A tyrosine on a beta strand, flanked by isoleucines and glutamates, is the landmark of the site we are looking at. It belongs to YqfC, a sporulation protein from Bacillota, of which our sequence may be just one domain. Our binder is a nanobody, numbered sequentially along its chain. Every structure and binding effect here comes from prediction, with nothing measured at the bench.

Here is the target: MRKTKREKLAELFEMPKEVVLDTPKVTIYNNNQLCIENHGGIIEYTDEHISLKTIEKTISINGKNLELRVITDIDVQIEGEISKIEWGN

And here is the starting nanobody: QVKLEESGGGSVQTGGSLRLTCAASGRTSSITATGWFRQAPGKEREFVSGILGNGLGKGYADSVKGRFTISRDNAKNTVDLQMNSLKPEDTAIYYCAATTSSRIRMRLDGFDYWGQGTQVTVSS

In silico complex, binder last:
């Protein structure tokens, strides 16, 4: 598993990874897959709703049969029938 | 191998509280998510609540949201379900479940390891 620049930086300064966040990056593939980088933690997760904290706003995903793959502490892949993506508190 | 044991079930009256504990043993560091499911007589087993391995990401079925709280103790390898404001419709056998998959699905088919269940009975 490849460490992110953020994880490497946190290790260098002996800091928790959570305190070194950058702007979230969302990549959308069709209507059935998205990747979220630089999230600040998953807040809620069911098979119809996933929400994630970021340095800026909460990202909320609604859909059906959602599947979450944790790639790193701050990067995830979400698959399923994605119907809505929102930014907001 | 992951083994799960539930405890804390019992009988209470409507409005009461119970705390369920799921103790995990074996390859517990491989667990990516733990969930609670329940099965009432004559019904299918249903999702109640789930928690990711880091203890932050949590989910609740709509029927228990606001009344139940899931939490994780990494040092003890336990996951607890605090159940408040219990109703007769919460009566069921409650099962702890876990997965070690990197692909997490918070539903019945997403969990590979199961406890034997603990009975919760809520009387009027």
């Amino acid at each position: 598993m490849r460490k992110t620049k953020r994880e490497k930086l946190a290790e260098l300064f002996e800091m928790p990874k959570e305190v070194v966040l950058d702007t979230p990056k969302v990549t959308i593939y069709n209507n059935n897959q998205l990747c979220i980088e630089n999230h600040g933690g998953i807040i809620e997760y069911t098979d119809e709703h996933i929400s994630l904290k970021t340095i800026e706003k909460t990202i909320s995903i609604n859909g059906k049969n959602l599947e979450l793959r944790v790639i790193t502490d701050i990067d995830v892949q979400i698959e399923g029938e994605i119907s809505k993506i929102e930014w907001g508190n | 191998q992951v083994k799960l044991e539930e405890s804390g079930g019992g009988s209470v009256q409507t409005g009461g509280s119970l705390r369920l504990t799921c103790a995990a043993s074996g390859r517990t560091s491989s667990i990516t998510a733990t969930g609670w499911f329940r099965q009432a007589p004559g019904k299918e087993r249903e999702f109640v609540s789930g928690i990711l391995g880091n203890g932050l990401g949590k989910g609740y079925a709509d029927s228990v949201k606001g009344r139940f709280t899931i939490s994780r103790d990494n040092a003890k390898n336990t996951v607890d379900l605090q159940m408040n404001s219990l109703k007769p419709e919460d009566t069921a056998i409650y099962y702890c479940a876990a997965t070690t998959s990197s692909r997490i699905r918070m539903r019945l088919d997403g969990f590979d390891y199961w406890g034997q269940g603990t009975q919760v009975t809520v009387s009027s």

That tyrosine is the target's Y45. The binder's CDR2 loop lies along target residues I42 to Y45, while CDR3 reaches from Y45 to the stretch around L68. We compare each mutant with the working design, the best so far.

## Mutant 1

We begin with L to I at position 56, G to E at 57 and I to L at 104. Predicted affinity falls. In CDR2, L56 only grazes the target's I42 and I43, while G57 hydrogen bonds to I42, backbone to backbone. In CDR3, I104 rests on Y45 and makes backbone hydrogen bonds with Y45 and L68. The mutant has no reliable pose, so we cannot tell which contact suffers.

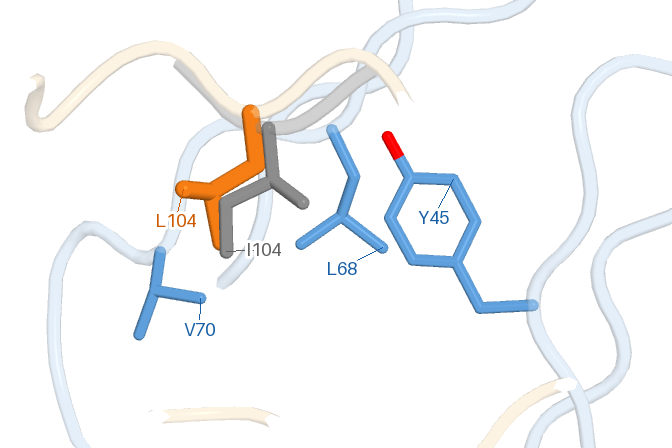
I to L at 104 near target Y45, L68 and V70, with the old side chain gray, the new one orange and the target blue. These views use one predicted model apiece and draw its polar contacts as dashes; the discussion ignores those that don't recur across predictions.

## Mutant 2

Next come G to L at position 57, R to K at 103 and M to Y at 106, for a predicted loss. In CDR3, R103 forms salt bridges with the target's E67 and E79, and M106 lies against Y45 and T46. Lysine keeps the charge but offers fewer hydrogen bonds, and tyrosine is bulkier than methionine. Either might matter, as might losing glycine, but no clear pose emerges.

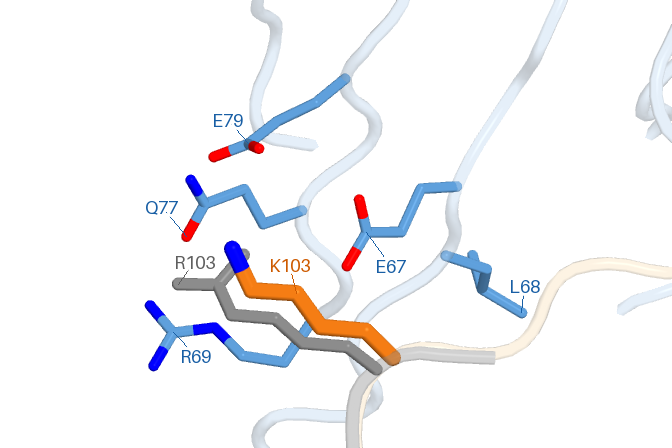
R to K at 103, overlaid on the earlier pose, near target E67, R69 and E79.

## Mutant 3

L to Q at position 52 with R to W at 105 is computed to be unfavorable. L52, in CDR2, sits on a hydrophobic patch formed by the target's I42, Y45 and L68, which a polar amide may suit poorly. R105, in CDR3, leans on E67, so tryptophan removes a positive charge beside an acid. The mutant's placement is uncertain.

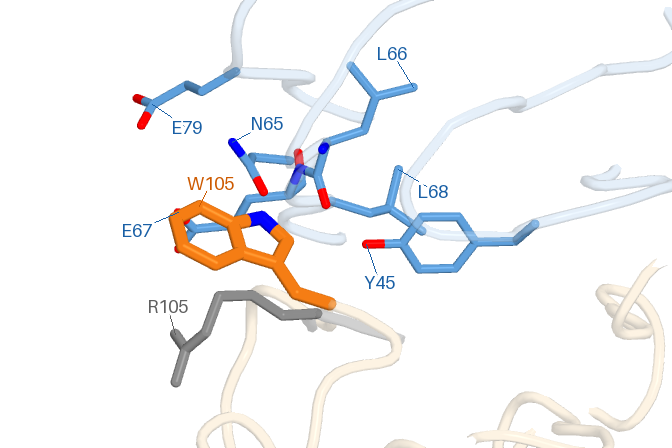
R to W at 105, overlaid on the earlier pose, near target Y45, E67 and L68.

## Mutant 4

With M to N at position 106 and R to G at 107, predicted affinity drops. R107, also in CDR3, touches the target's N65 and hydrogen bonds to the backbone of L66. Glycine has no side chain to do that, and asparagine offers Y45 less nonpolar surface than methionine. These remain inferences, since the complex does not settle.

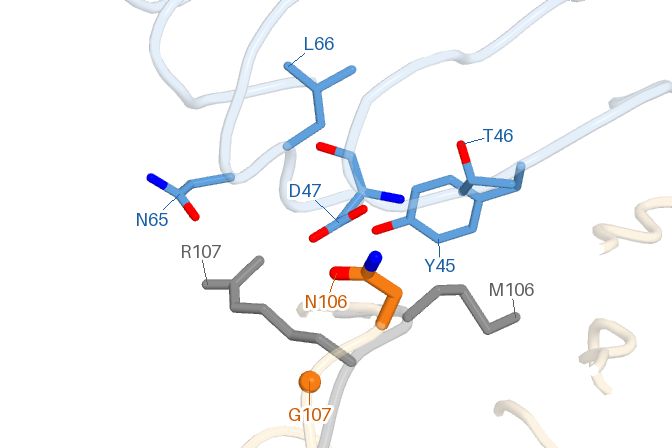
M to N at 106 and R to G at 107, overlaid on the earlier pose, near target Y45, T46, N65 and L66.

## Mutant 5

Now take G to A at position 57 and R to K at 103. The result is a predicted loss, with no dependable pose. Both substitutions look mild, yet even a methyl group could crowd the backbone pairing with the target's I42, and lysine may span E67 and E79 less well.

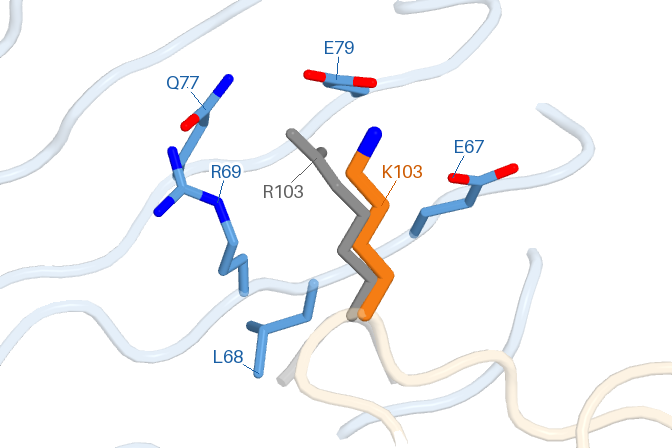
R to K at 103 near target E67, R69 and E79.

## Mutant 6

We combine I to L at position 104, M to Y at 106 and R to N at 107, and predicted affinity declines. This reshapes the CDR3 side chains on the target's Y45 and shortens the one reaching L66. With the pose unresolved, we cannot separate those effects.

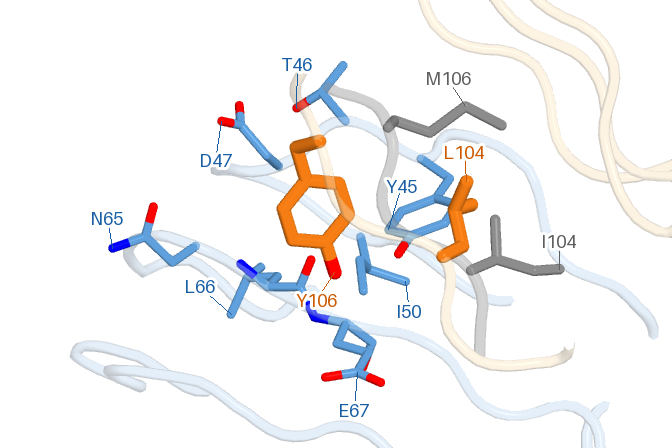
I to L at 104 and M to Y at 106, overlaid on the earlier pose, near target Y45 and T46.

## Mutant 7

I to R at position 104 and R to W at 107 are computed to be unfavorable together. The first puts a charge where a hydrocarbon meets the target's Y45; the second puts a rigid ring where a flexible chain reaches L66. Both are plausible costs, though no convincing pose appears.

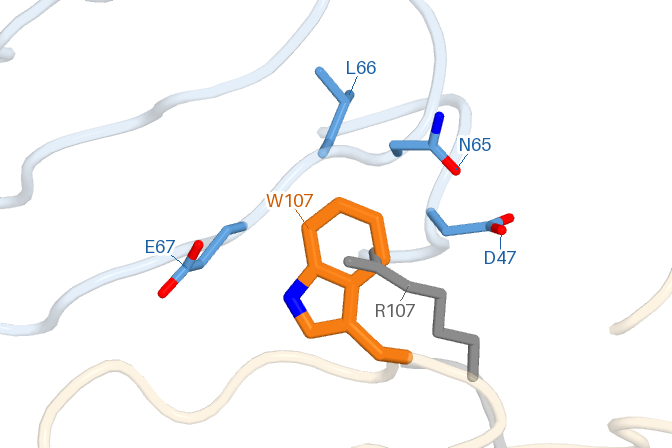
R to W at 107, overlaid on the earlier pose, near target D47, N65 and L66.

## Mutant 8

Here we have S to A at position 102, I to L at 104 and R to Q at 107. Predicted affinity goes down, and the pose is undetermined. S102, in CDR3, only skims the target's L68, R69 and V70, so suspicion falls more on the other substitutions. Isoleucine branches next to the backbone and favors an extended chain, which may help it pair with L68.

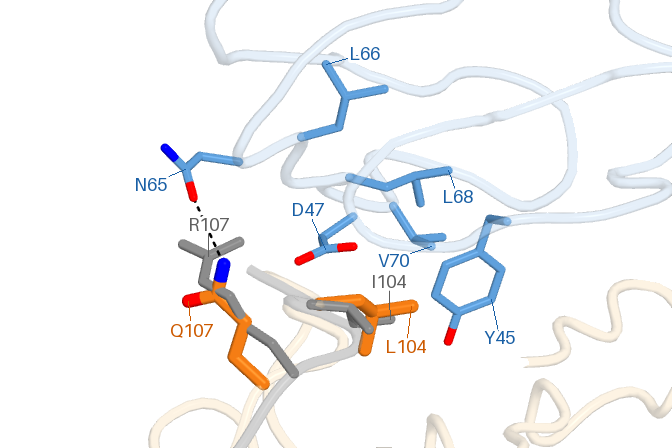
I to L at 104 and R to Q at 107 near target Y45, N65, L66 and L68.

## Mutant 9

Consider L to Q at position 56 and S to D at 102. Predicted affinity rises, and this becomes the working design. Q56 brushes the target's I42 and no longer I43, while D102 is as loosely placed as serine was. Aspartate may complement the nearby R69, but no salt bridge appears, and the contacts do not explain the gain.

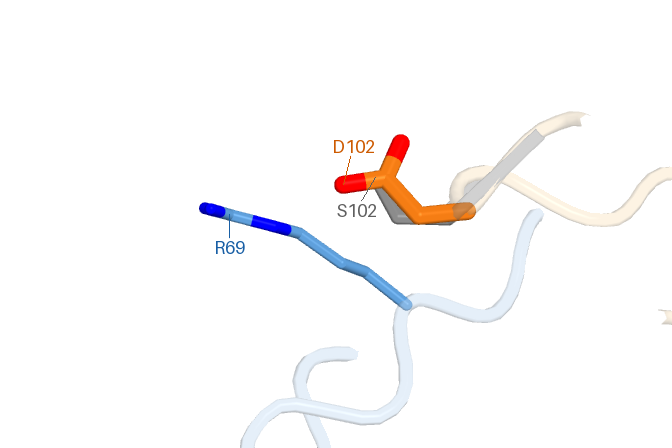
S to D at 102 near target R69.

## Mutant 10

Now we make K to P at position 58, M to L at 106 and L to P at 108. The predicted gain is large, and all three substitutions join the working design.

In CDR2, K58 has backbone hydrogen bonds with the target's I43 and Y45. Proline, lacking an amide hydrogen, keeps only the bond to Y45. L106 covers Y45 and T46 as methionine does, and position 108, in CDR3, has no lasting contact before or after.

Elsewhere, the binder's Q56 now nestles against G41 and I42 and hydrogen bonds to the I42 backbone. Some packing disappears: L52 on Y45, R103 on E67 and R107 on D47. Perhaps the prolines stiffen the loops in a useful shape, but no substitution can be credited alone.

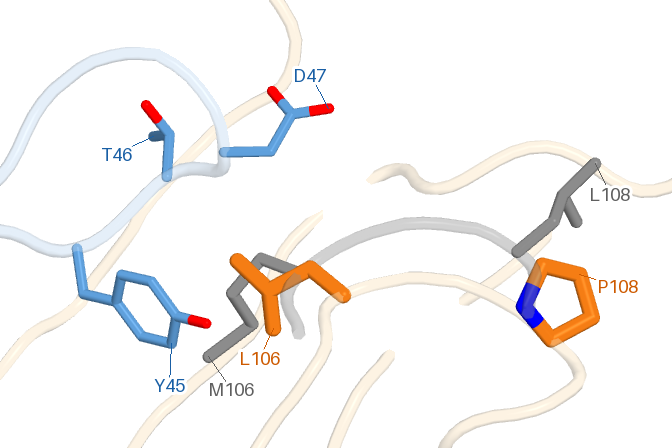
M to L at 106 and L to P at 108, with target Y45, T46 and D47.

## Mutant 11

After P to T at position 58 and R to S at 107, predicted affinity falls sharply, leaving no trustworthy pose. In the working design, R107 now forms a salt bridge with the target's E67, which serine cannot make. Threonine may also loosen the backbone that pairs with Y45.

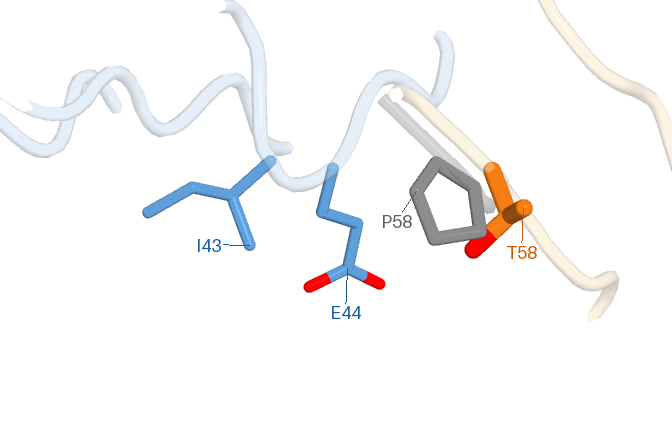
P to T at 58 near target I43 and E44.

## Mutant 12

L to I at position 52, N to W at 54 and L to A at 106 bring a large predicted loss. I52 trades the target's L68 for F13 and Y45, keeping I42. N54, in CDR2, has no stable contact, whereas W54 lies against F13, E14 and M15 and hydrogen bonds to the backbone there. The binder's T32 also meets F13, and D102 touches L9 and forms a salt bridge with R69.

Meanwhile A106 keeps Y45, adding a backbone hydrogen bond, but loses T46, and Q56 stops packing against G41 and I42. The new contacts apparently fail to repay what is lost at the original site.

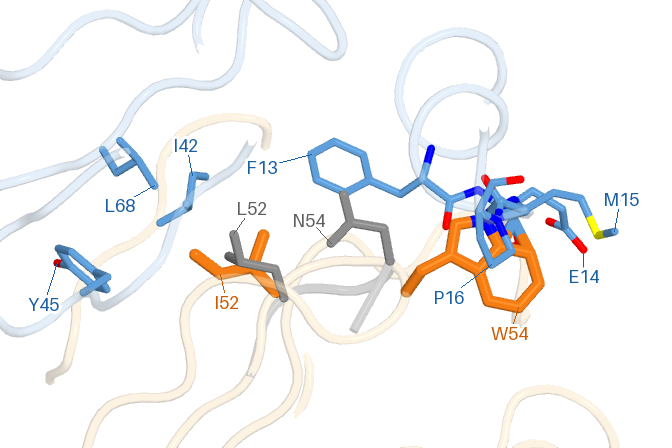
L to I at 52 and N to W at 54, with the old binder overlaid on the new pose, near target F13, E14, M15 and I42.

## Mutant 13

Pairing G to L at position 57 with R to Q at 107 is computed to be strongly unfavorable. Leucine may crowd the backbone contact with the target's I42, and glutamine lacks the charge to pair with E67. We have no firm pose to check either idea.

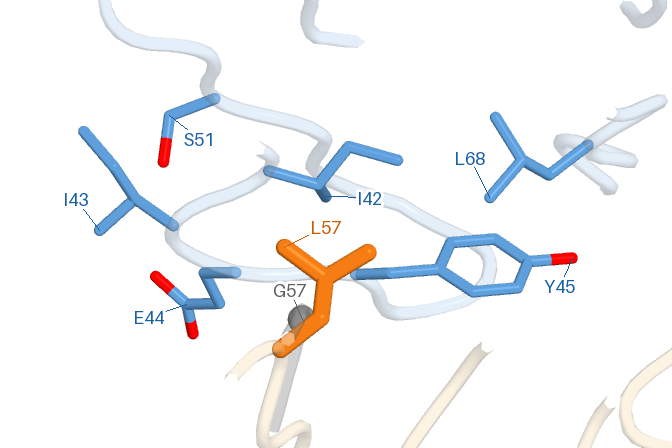
G to L at 57, overlaid on the earlier pose, near target I42, I43 and Y45.

## Mutant 14

We try L to R at position 52, G to A at 57 and I to L at 104. Predicted affinity drops steeply, and the placement becomes unclear. Arginine brings a charge to the spot facing the target's nonpolar I42 and L68, while the other substitutions alter residues that pair with the target's backbone.

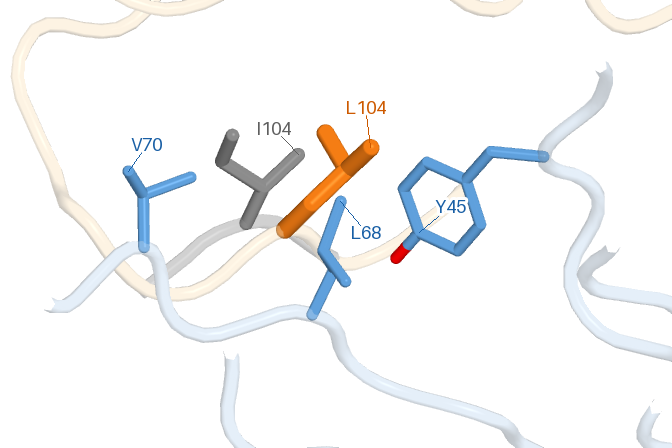
I to L at 104, overlaid on the earlier pose, near target Y45, L68 and V70.

## Mutant 15

For P to A at position 58, D to N at 102 and R to S at 107, the predicted loss is large. The working design's D102 shares a backbone hydrogen bond with the target's V70, which asparagine could also make. Without a credible pose, we can only suspect the lost charges near R69 and E67, or the missing proline.

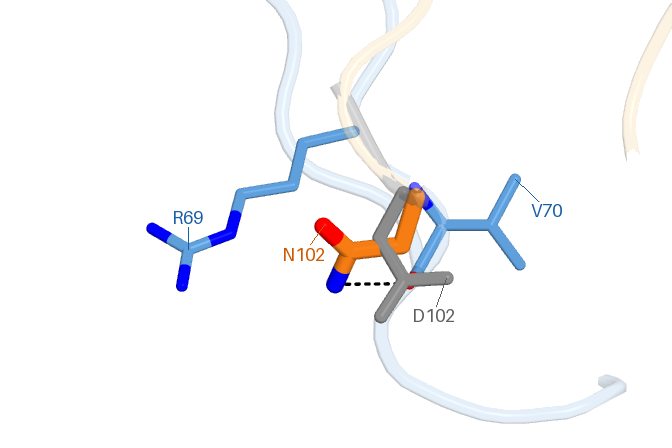
D to N at 102 near target R69 and V70.

## Mutant 16

G to L at position 57 with L to W at 106 makes predicted affinity fall a long way. Both add bulk, one at the target's I42 and the other against Y45 and T46. Crowding is a reasonable guess, though the mutant finds no definite pose.

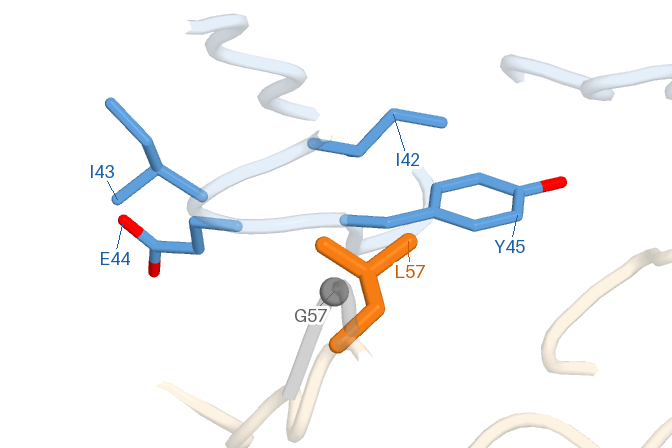
G to L at 57 near target I42, I43 and Y45.

## What the predictions favor

The best design is mutant 10, carrying Q56, P58, D102, L106 and P108. Its predicted affinity is far above that of the start, though confidence in its interface is only moderate.

Here is its sequence: QVKLEESGGGSVQTGGSLRLTCAASGRTSSITATGWFRQAPGKEREFVSGILGNGQGPGYADSVKGRFTISRDNAKNTVDLQMNSLKPEDTAIYYCAATTSDRIRLRPDGFDYWGQGTQVTVSS

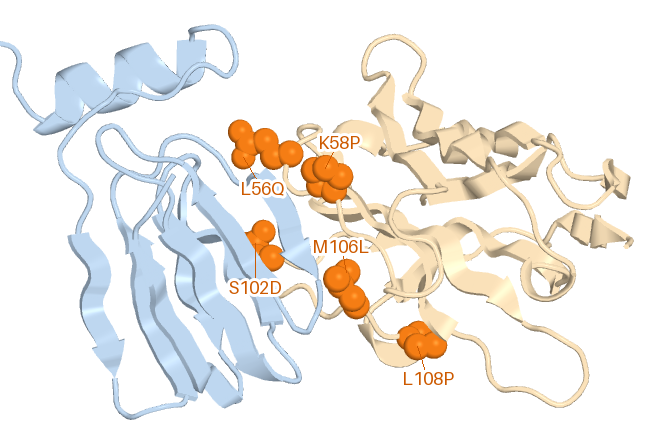
The final complex, with the target pale blue, the binder pale orange and side chains that differ from the start as orange spheres.

Since substitutions always come in groups, our preferences for single positions are inferences. The predictions favor backbone pairing along two stretches of the target: binder G57 and P58 with I42 and Y45, and binder D102 and I104 with V70 and L68. Keep glycine at 57 and isoleucine at 104, as every mutant replacing either is a predicted loss.

Around the target's I42, Y45 and L68, they favor medium-sized aliphatic side chains at binder positions 52, 104 and 106. They also favor a glutamine at 56 that reaches the I42 backbone, and prolines at 58 and 108. The target's acids call for positive partners: R103 for E67 and E79, R107 for E67, and the framework's K65 for E44.

What they disfavor is polar or charged side chains on the hydrophobic patch, aromatic bulk or a much smaller residue at 106, losing the CDR3 arginines, and trading the packing around I42 and T46 for contacts near F13.